# Side-chain replacements in a nanobody against a GntR-family regulator

The target is a GntR-family transcriptional regulator from Caldicellulosiruptor.

Target sequence: MIEFNPNVPIYLQVLEYLKKQIISGKIRPGEKLPSVREMAQKFNINPNTAQRVFQELEREGLSKTERGIGNFVTSDTKLIHDLKEKMAEKIIEDFILAMKEIGYDQQEILNLLNEKLNGEE

Starting nanobody, numbered sequentially along its chain: QVQLQESGGGLVQAGGSLRLSCAASGSNFSTRDYGWYRQAPGKEREFVATIKDDGNTYYADSVKGRFTISRDNAKNTVYLQMNSLKPEDTAVYYCAVGSLFFRLVFGGRLYWGQGTQVTVSS

Computed backbone of the complex, before any changes:
């Protein structure tokens, strides 16, 4: 169950959660998505909000509606791969901003990352 | 460090329009996501709109159809065009930089400007 931030539209929060599930492979290319009603029940949200999420997914090309059948995740694995790479770049950019805010310079960030990645293993 | 400077706020009558600007300093403007938030007296800061580096936009339901977020990568500036203004839109409007995905999914932070006051009289 997603715990929603009350100051951000619920449809955006569900949308970004689903994108994470798609890029991680937990929701597979071409997979049938739940119906609007099933989505609303799963996330404990208004059916109109669930409909908005599907509309935004389709607008971004991540899903398509097959009339009378349901909603499906795109089968375009290149698009999903490109989305994953773009989101990784955004995570790195935000990480660098946060590290610099607390006083780390470029070399210190690199050194700490190397330590943490090697030290984990 | 990115610095954000909002401008264009002021007093306007209901039904009127304002255009807010947010000048962003620093490198990498074109690869970053930006947004507008607002805070009315006695209320928490709430989402208004966001624009991603690919140009995709998202809006709060209360402003969709009336407000338009845009960006000019050549001028390192983000805009919020506010039409059909209502007294309920009265707030301090803040420009923000940062990925909404990172904030919502990983608890990441947004970085804020100083804000510009918008007052809509009836």
């Amino acid at each position: 169950m997603i715990e929603f931030n009350p100051n951000v539209p619920i449809y955006l929060q569900v949308l970004e959660y689903l994108k994470k599930q798609i890029i991680s492979g937990k929701i597979r290319p071409g997979e049938k998505l739940p119906s609007v009603r099933e989505m609303a029940q799963k996330f404990n949200i208004n059916p109109n909000t669930a409909q908005r999420v599907f509309q935004e997914l389709e607008r971004e090309g991540l899903s398509k509606t097959e009339r009378g059948i349901g909603n499906f995740v795109t089968s375009d694995t290149k698009l999903i791969h490109d989305l994953k790479e773009k989101m990784a770049e955004k995570i790195i950019e935000d990480f660098i901003l946060a590290m610099k805010e607390i006083g780390y310079d470029q070399q210190e960030i690199l050194n700490l990352l190397n330590e943490k990645l090697n030290g984990e293993e | 460090q990115v610095q954000l400077q909002e401008s264009g706020g002021g007093l306007v009558q209901a039904g009127g329009s304002l255009r807010l600007s947010c000048a962003a300093s620093g490198s990498n403007f074109s690869t970053r996501d930006y947004g507008w938030y607002r805070q009315a007296p006695g209320k928490e800061r709430e989402f208004v709109a966001t624009i991603k580096d690919d140009g995709n936009t998202y809006y709060a339901d209360s402003v969709k159809g009336r407000f338009t977020i845009s960006r000019d990568n050549a001028k390192n500036t983000v805009y919020l065009q506010m039409n059909s203004l209502k007294p309920e839109d009265t707030a301090v409007y803040y420009c923000a930089v940062g990925s909404l995905f990172f904030r919502l999914v990983f608890g990441g932070r947004l970085y804020w400007g100083q804000g510009t006051q918008v007052t809509v009289s009836s």

All structures and binding effects described here are predicted by computation, and none is measured.

## Arg32Gln, Lys52Glu, Phe101Ala and Val105Leu

The first mutant combines Arg32Gln in CDR1, Lys52Glu in CDR2, and Phe101Ala and Val105Leu in CDR3, and is predicted to be advantageous.

Gln32 keeps arginine's contact with target Leu97 and adds a hydrogen bond to Glu93. Lys52 pairs with target Glu16 but lies near the positive Lys19, while Glu52 pairs with target Lys90 but lies near the negative Glu16. Ala101 retains target Glu16 and gives up Lys20, Met87 and Ile91, as the longer Leu105 reaches Met87. No single replacement can take the credit, and all four enter the parent sequence, the best design so far.

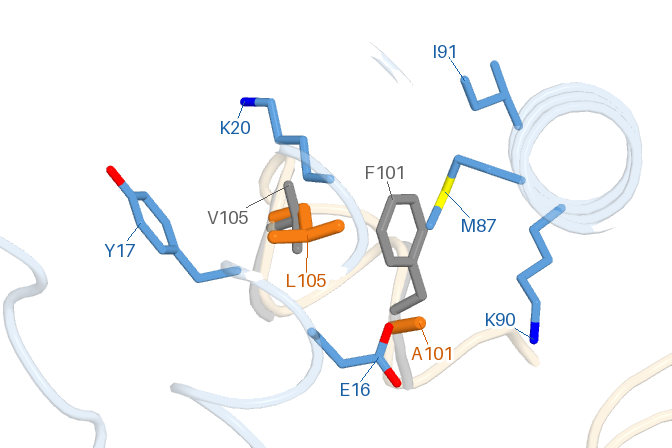
Phe101Ala and Val105Leu, with old side chains in gray, new ones in orange, and target residues including Glu16, Lys20, Met87 and Ile91 in blue. These views use one predicted model apiece and draw its polar contacts as dashes; the text follows the consensus of the predictions, so the two can differ.

## Leu100Thr

Leu100Thr in CDR3 is predicted to be severely damaging. Leucine only grazes target Val8 and Leu12, yet the threonine mutant cannot be placed reliably on the target. Such light contacts do not explain the loss, although leucine may help shape the loop. Leu100 stays.

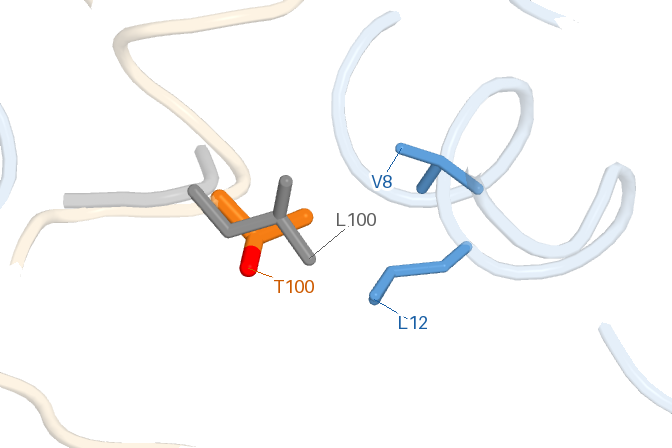
Leu100Thr beside target Val8 and Leu12.

## Phe106Gln and Arg109Asp

With Phe106Gln and Arg109Asp in CDR3, predicted affinity is much lower. In the parent sequence, Phe106 rests against target Lys20, while Arg109 makes a salt bridge to Glu101 and a backbone hydrogen bond to Asp94. The mutant yields no dependable complex and is dropped. Aspartate may be repelled by this acidic patch, but losing the aromatic ring could also matter.

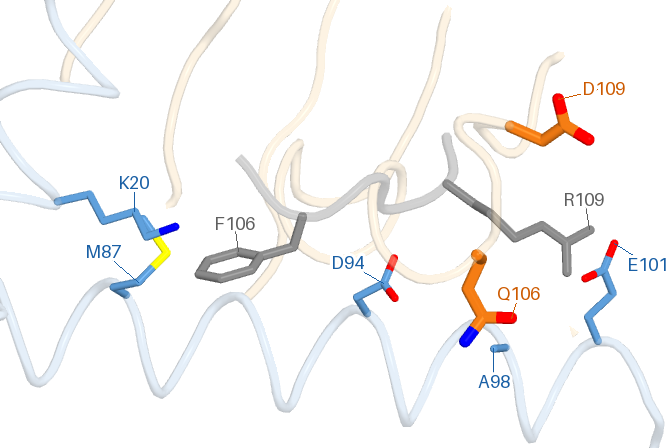
Phe106Gln and Arg109Asp overlaid on the parent's pose, with target Lys20, Asp94 and Glu101.

## Leu105Phe

The CDR3 mutant Leu105Phe is inferior to the parent sequence by the score. Both side chains touch target Glu16 and Lys20, but the ring exchanges Met87 for Tyr17. Although binder Phe106 gains contact with target Ile91, the flexible leucine seems to fit better and is retained.

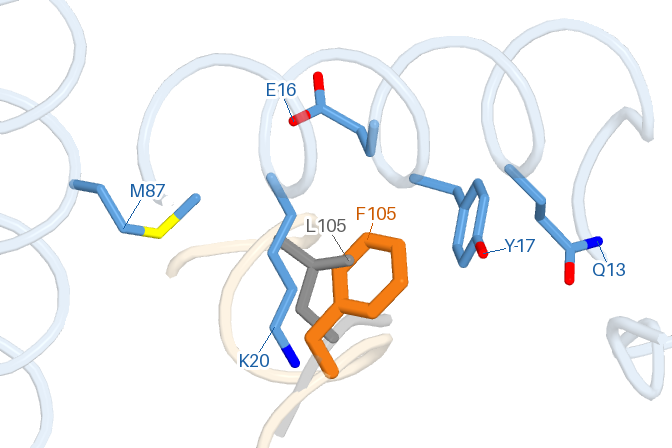
Leu105Phe among target Glu16, Tyr17, Lys20 and Met87.

## Asn56Leu

Asn56Leu in CDR2 is predicted to boost binding. Asparagine's hydrogen bond to target Arg59 gives way to leucine lying against Glu60. A surface hydrogen bond competes with water, so covering the carbon portion of a glutamate may be worth more here. Leu56 joins the parent sequence.

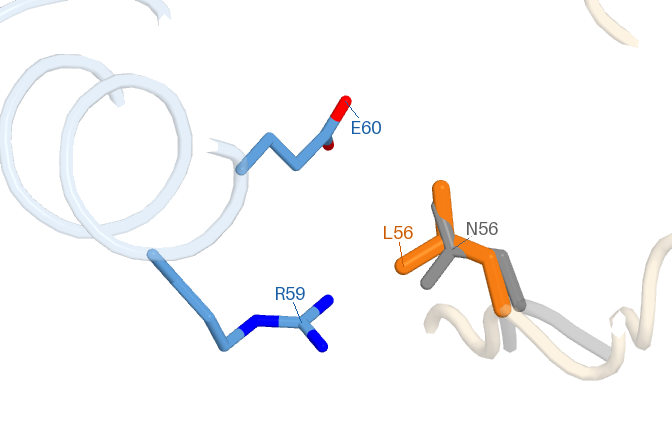
Asn56Leu next to target Arg59 and Glu60.

## Leu100Gly and Gly108Ser

The CDR3 pair Leu100Gly and Gly108Ser is computed to be highly unfavorable. Leu100 contacts target Val8 in the current parent and Gly108 just brushes Asp94, whereas the mutant has no reliable binding geometry. Adding one glycine and removing another changes where the backbone can bend, which may disturb the loop. Neither replacement is kept.

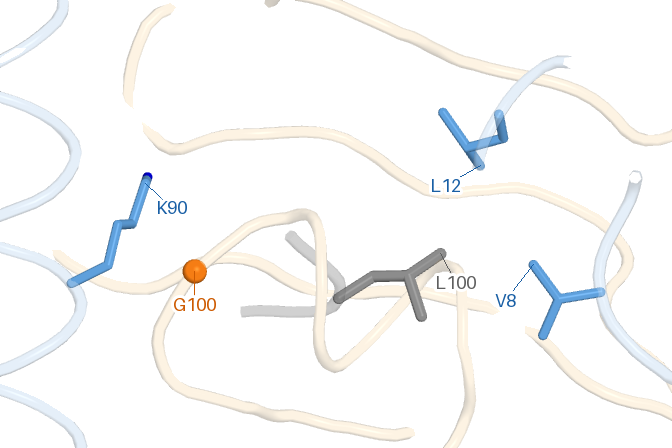
Leu100Gly superimposed on the parent's pose, with target Val8, Leu12 and Lys90.

## Ala101Phe

Ala101Phe restores the starting residue in CDR3 and is predicted to diminish binding sharply. Alanine touches target Glu16, while the mutant gives no trustworthy complex. The starting design accommodates this ring, so context evidently matters. Perhaps binder Leu105 now occupies space near target Met87 that the ring would need. Ala101 remains.

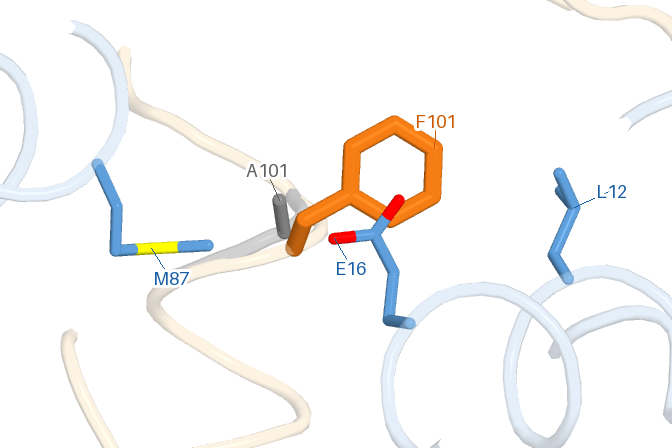
Ala101Phe with target Leu12, Glu16 and Met87.

## Thr31Gln, Leu56Trp, Phe102Tyr and Phe106Tyr

Spread across the three CDRs, Thr31Gln, Leu56Trp, Phe102Tyr and Phe106Tyr are together far inferior by the score. In the parent, Thr31 hydrogen-bonds to target Glu93, Leu56 meets Glu60, Phe102 covers Ile91 and Asp94, and Phe106 meets Lys20. Every replacement adds bulk, and the tyrosine hydroxyls would need partners if buried. With no convincing model of the complex, the cause stays uncertain, and the set is discarded.

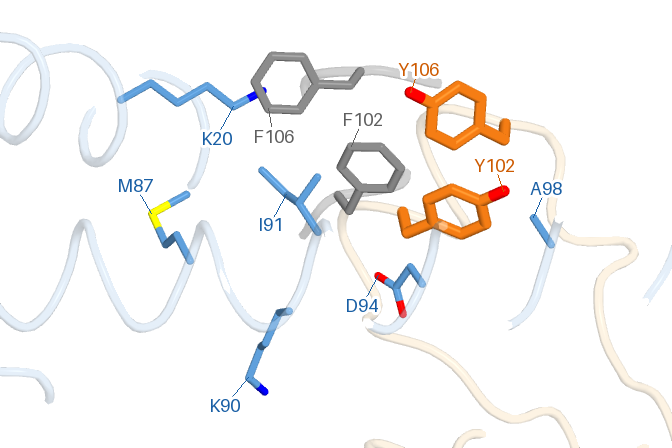
Phe102Tyr and Phe106Tyr near target Lys20, Met87, Ile91 and Asp94.

## Phe102Ile and Leu104Ile

Predicted affinity is much higher with Phe102Ile and Leu104Ile in CDR3. Ile102 preserves the contacts with target Ile91 and Asp94 and adds Lys90. Ile104 keeps target Val8 and Gln13 and extends to Leu12 and Glu16. Elsewhere, binder Phe106 and Tyr111 settle against target Ile91 and Glu101, respectively.

Isoleucine branches close to the backbone, and its compact shape may seat the loop more snugly against the target's helices. The benefit belongs to the pair, and both pass into the parent sequence.

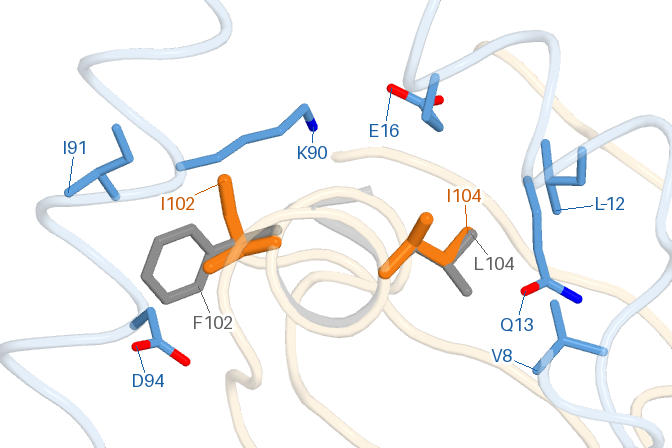
Phe102Ile and Leu104Ile with target Val8, Leu12, Gln13, Glu16, Lys90, Ile91 and Asp94.

## Glu52Asp and Tyr58Ser

Glu52Asp and Tyr58Ser shorten two CDR2 side chains and are predicted to be very damaging. The salt bridge from position 52 moves from target Lys90 to Lys86. Tyr58 lies against target Leu12, Leu15 and Glu60 and hydrogen-bonds to Lys19 and Glu60, but serine keeps only Leu12. Losing tyrosine is a plausible cause, though this mutant does not isolate it. The parent is unchanged.

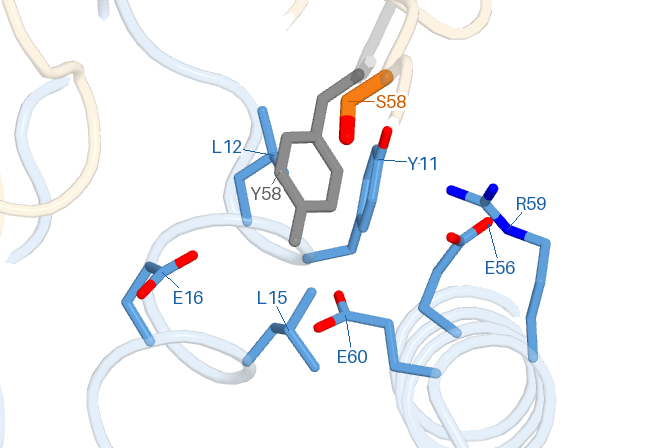
Tyr58Ser facing target Leu12, Leu15 and Glu60.

## Asp33Ser

Asp33Ser in CDR1 is computed to be unfavorable. Aspartate forms a salt bridge with target Lys90, whereas serine finds no lasting partner. Hydrogen bonds from binder Thr31 to target Glu93 and from binder Phe47 to target Asn7 also disappear, suggesting that the charge pair helps position the nanobody. Asp33 is kept.

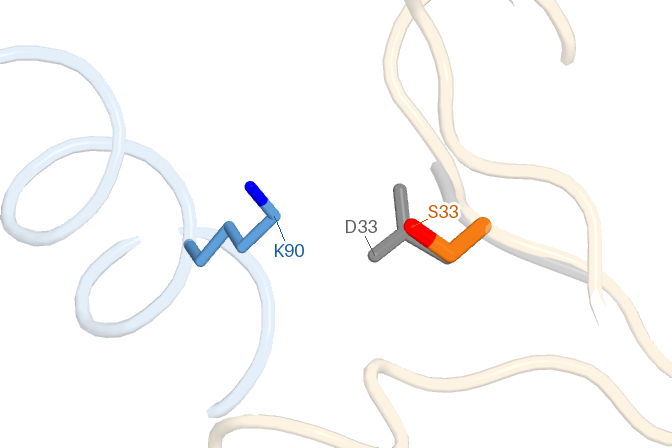
Asp33Ser opposite target Lys90.

## Gln32Glu, Asp33Gln, Ser99Asp and Arg109Met

Combining Gln32Glu and Asp33Gln in CDR1 with Ser99Asp and Arg109Met in CDR3 is predicted to diminish binding greatly. No reliable complex emerges, and the mutant is set aside. It removes the charges that pair Asp33 with target Lys90 and Arg109 with target Glu101. It also puts acids where Gln32 skims target Glu93 and Leu97 and where Ser99 meets Lys90. A poorer charge match to this helix is a reasonable inference.

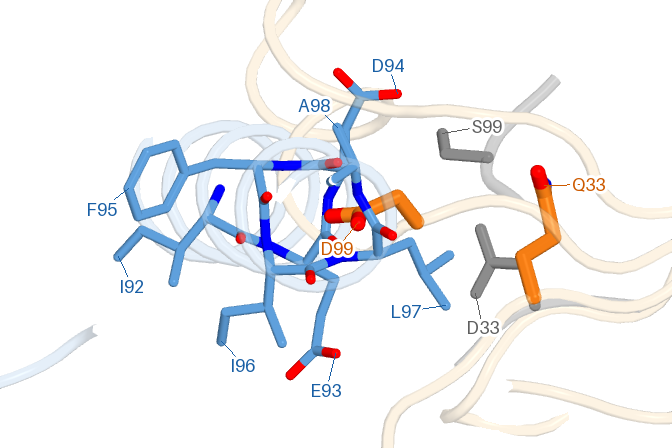
Asp33Gln and Ser99Asp laid over the parent's pose, with target Glu93, Asp94 and Leu97.

## Phe106Gly and Tyr111Val

The mutant carrying Phe106Gly and Tyr111Val in CDR3 is far inferior by the score. Glycine loses phenylalanine's contacts with target Lys20 and Ile91. Valine still reaches target Leu97 but lacks tyrosine's packing and hydrogen bond with Glu101. The smaller residues probably leave too much surface uncovered, and both aromatics stay.

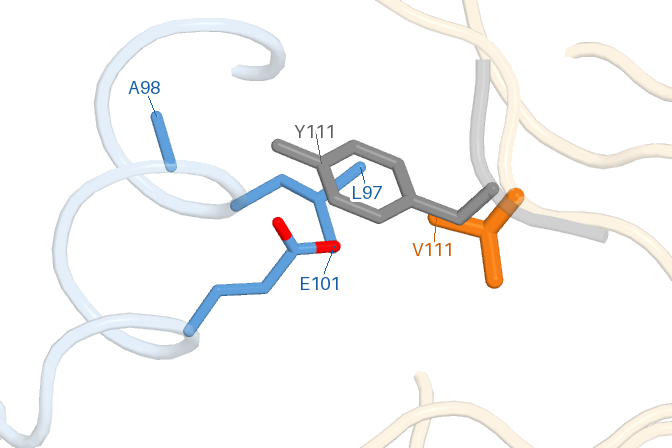
Tyr111Val alongside target Leu97, Ala98 and Glu101.

## Glu52Pro, Leu56Arg, Thr57Pro and Ser99Tyr

Glu52Pro, Leu56Arg and Thr57Pro in CDR2, with Ser99Tyr in CDR3, are computed to be strongly unfavorable. In the parent, Glu52 and Ser99 engage target Lys90, Leu56 touches Glu60, and Thr57 makes a backbone hydrogen bond to Arg59. The mutant's placement is too uncertain to assign contacts. Prolines may distort CDR2, or the larger side chains may crowd the interface. None is carried forward.

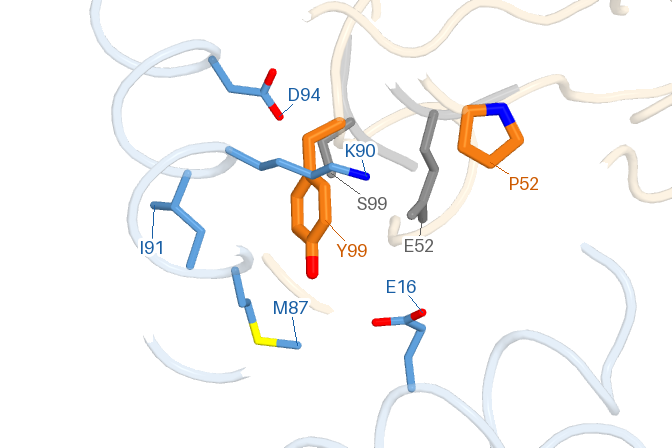
Glu52Pro and Ser99Tyr amid target Glu16, Met87, Lys90 and Asp94.

## Gly108Arg

Predicted affinity is lower for Gly108Arg in CDR3. Glycine hardly reaches target Asp94, while arginine lies against it and forms a salt bridge. However, binder Phe106 loses contact with target Lys20, so the new charge pair may come at the expense of the loop's fit. Gly108 remains.

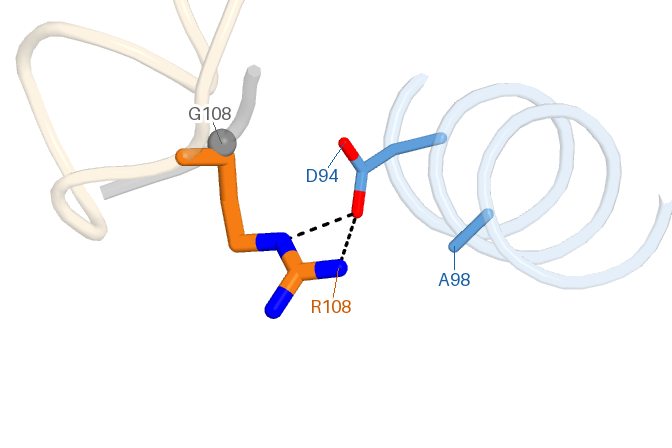
Gly108Arg by target Asp94 and Ala98.

## Tyr58Asp

Tyr58Asp in CDR2 is predicted to be highly damaging. Aspartate keeps target Leu12 and gains a hydrogen bond to Tyr11 and a salt bridge to Arg52. It also abandons target Leu15, Lys19 and Glu60 and sits near the negative Glu56. The new polar contacts apparently cannot replace the ring and its hydroxyl, so Tyr58 stays.

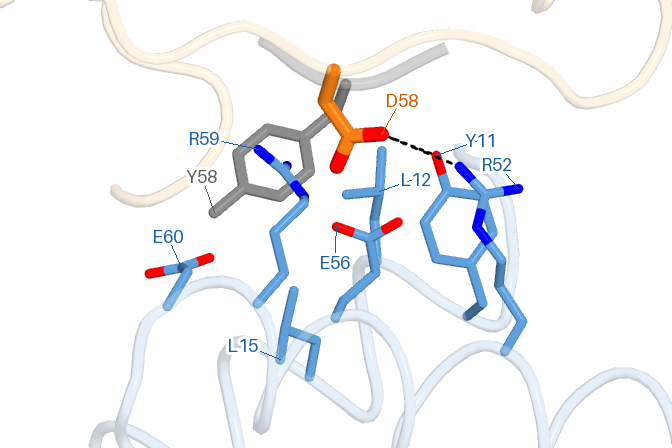
Tyr58Asp surrounded by target Tyr11, Leu12, Leu15, Arg52, Glu56 and Glu60.

## Gly98Ser

Gly98Ser in CDR3 is computed to be very unfavorable. Glycine makes only glancing contact with target Leu97, and serine adds a hydrogen bond to Asp94. These contacts do not explain the result, though the base of the loop may need glycine's small size or backbone freedom. The replacement is not adopted.

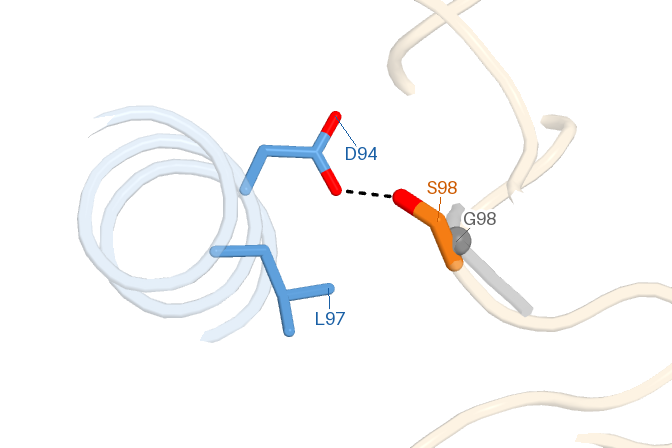
Gly98Ser near target Asp94 and Leu97.

## The resulting design

The best design overall carries Arg32Gln, Lys52Glu, Asn56Leu, Phe101Ala, Phe102Ile, Leu104Ile and Val105Leu. It is far superior to the starting nanobody by the score, and its interface is modelled with confidence.

Final sequence: QVQLQESGGGLVQAGGSLRLSCAASGSNFSTQDYGWYRQAPGKEREFVATIEDDGLTYYADSVKGRFTISRDNAKNTVYLQMNSLKPEDTAVYYCAVGSLAIRILFGGRLYWGQGTQVTVSS

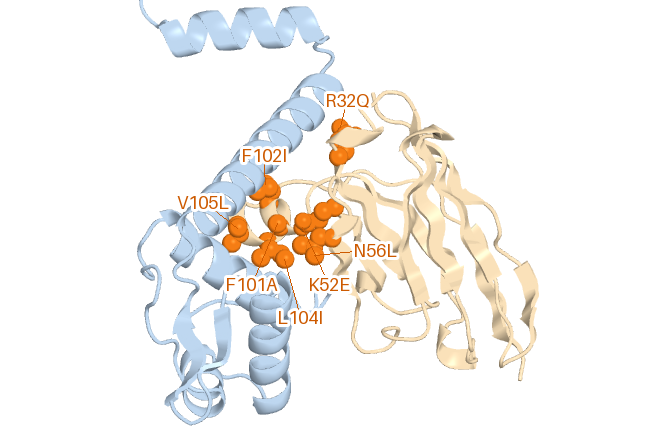
The whole final complex, with the target in pale blue, the binder in pale orange and the side chains that differ from the start as orange spheres.

## What this target wants from a binder

The predictions favor a CDR3 that lays compact nonpolar side chains across the target surface formed by Val8, Leu12, Glu16, Lys20, Met87 and Ile91. The preferred binder combination is Leu100, Ala101, Ile102, Ile104 and Leu105. Phe106 and Tyr111 appear worth keeping, although neither is tested alone. In CDR2, the models favor leucine at 56 against target Glu60, and tyrosine at 58 for both packing and hydrogen bonding.

Around these contacts, the predictions favor matched charges: binder Asp33 opposite target Lys90 and, on evidence from combined replacements only, binder Arg109 opposite target Glu101. They argue against phenylalanine at 101 or 105 in this setting, a smaller or polar residue at 100, removing the ring at 58, and replacing the glycines at 98 and 108. In these models, an added hydrogen bond or salt bridge is not enough to improve a design, and a close nonpolar fit appears to count for more.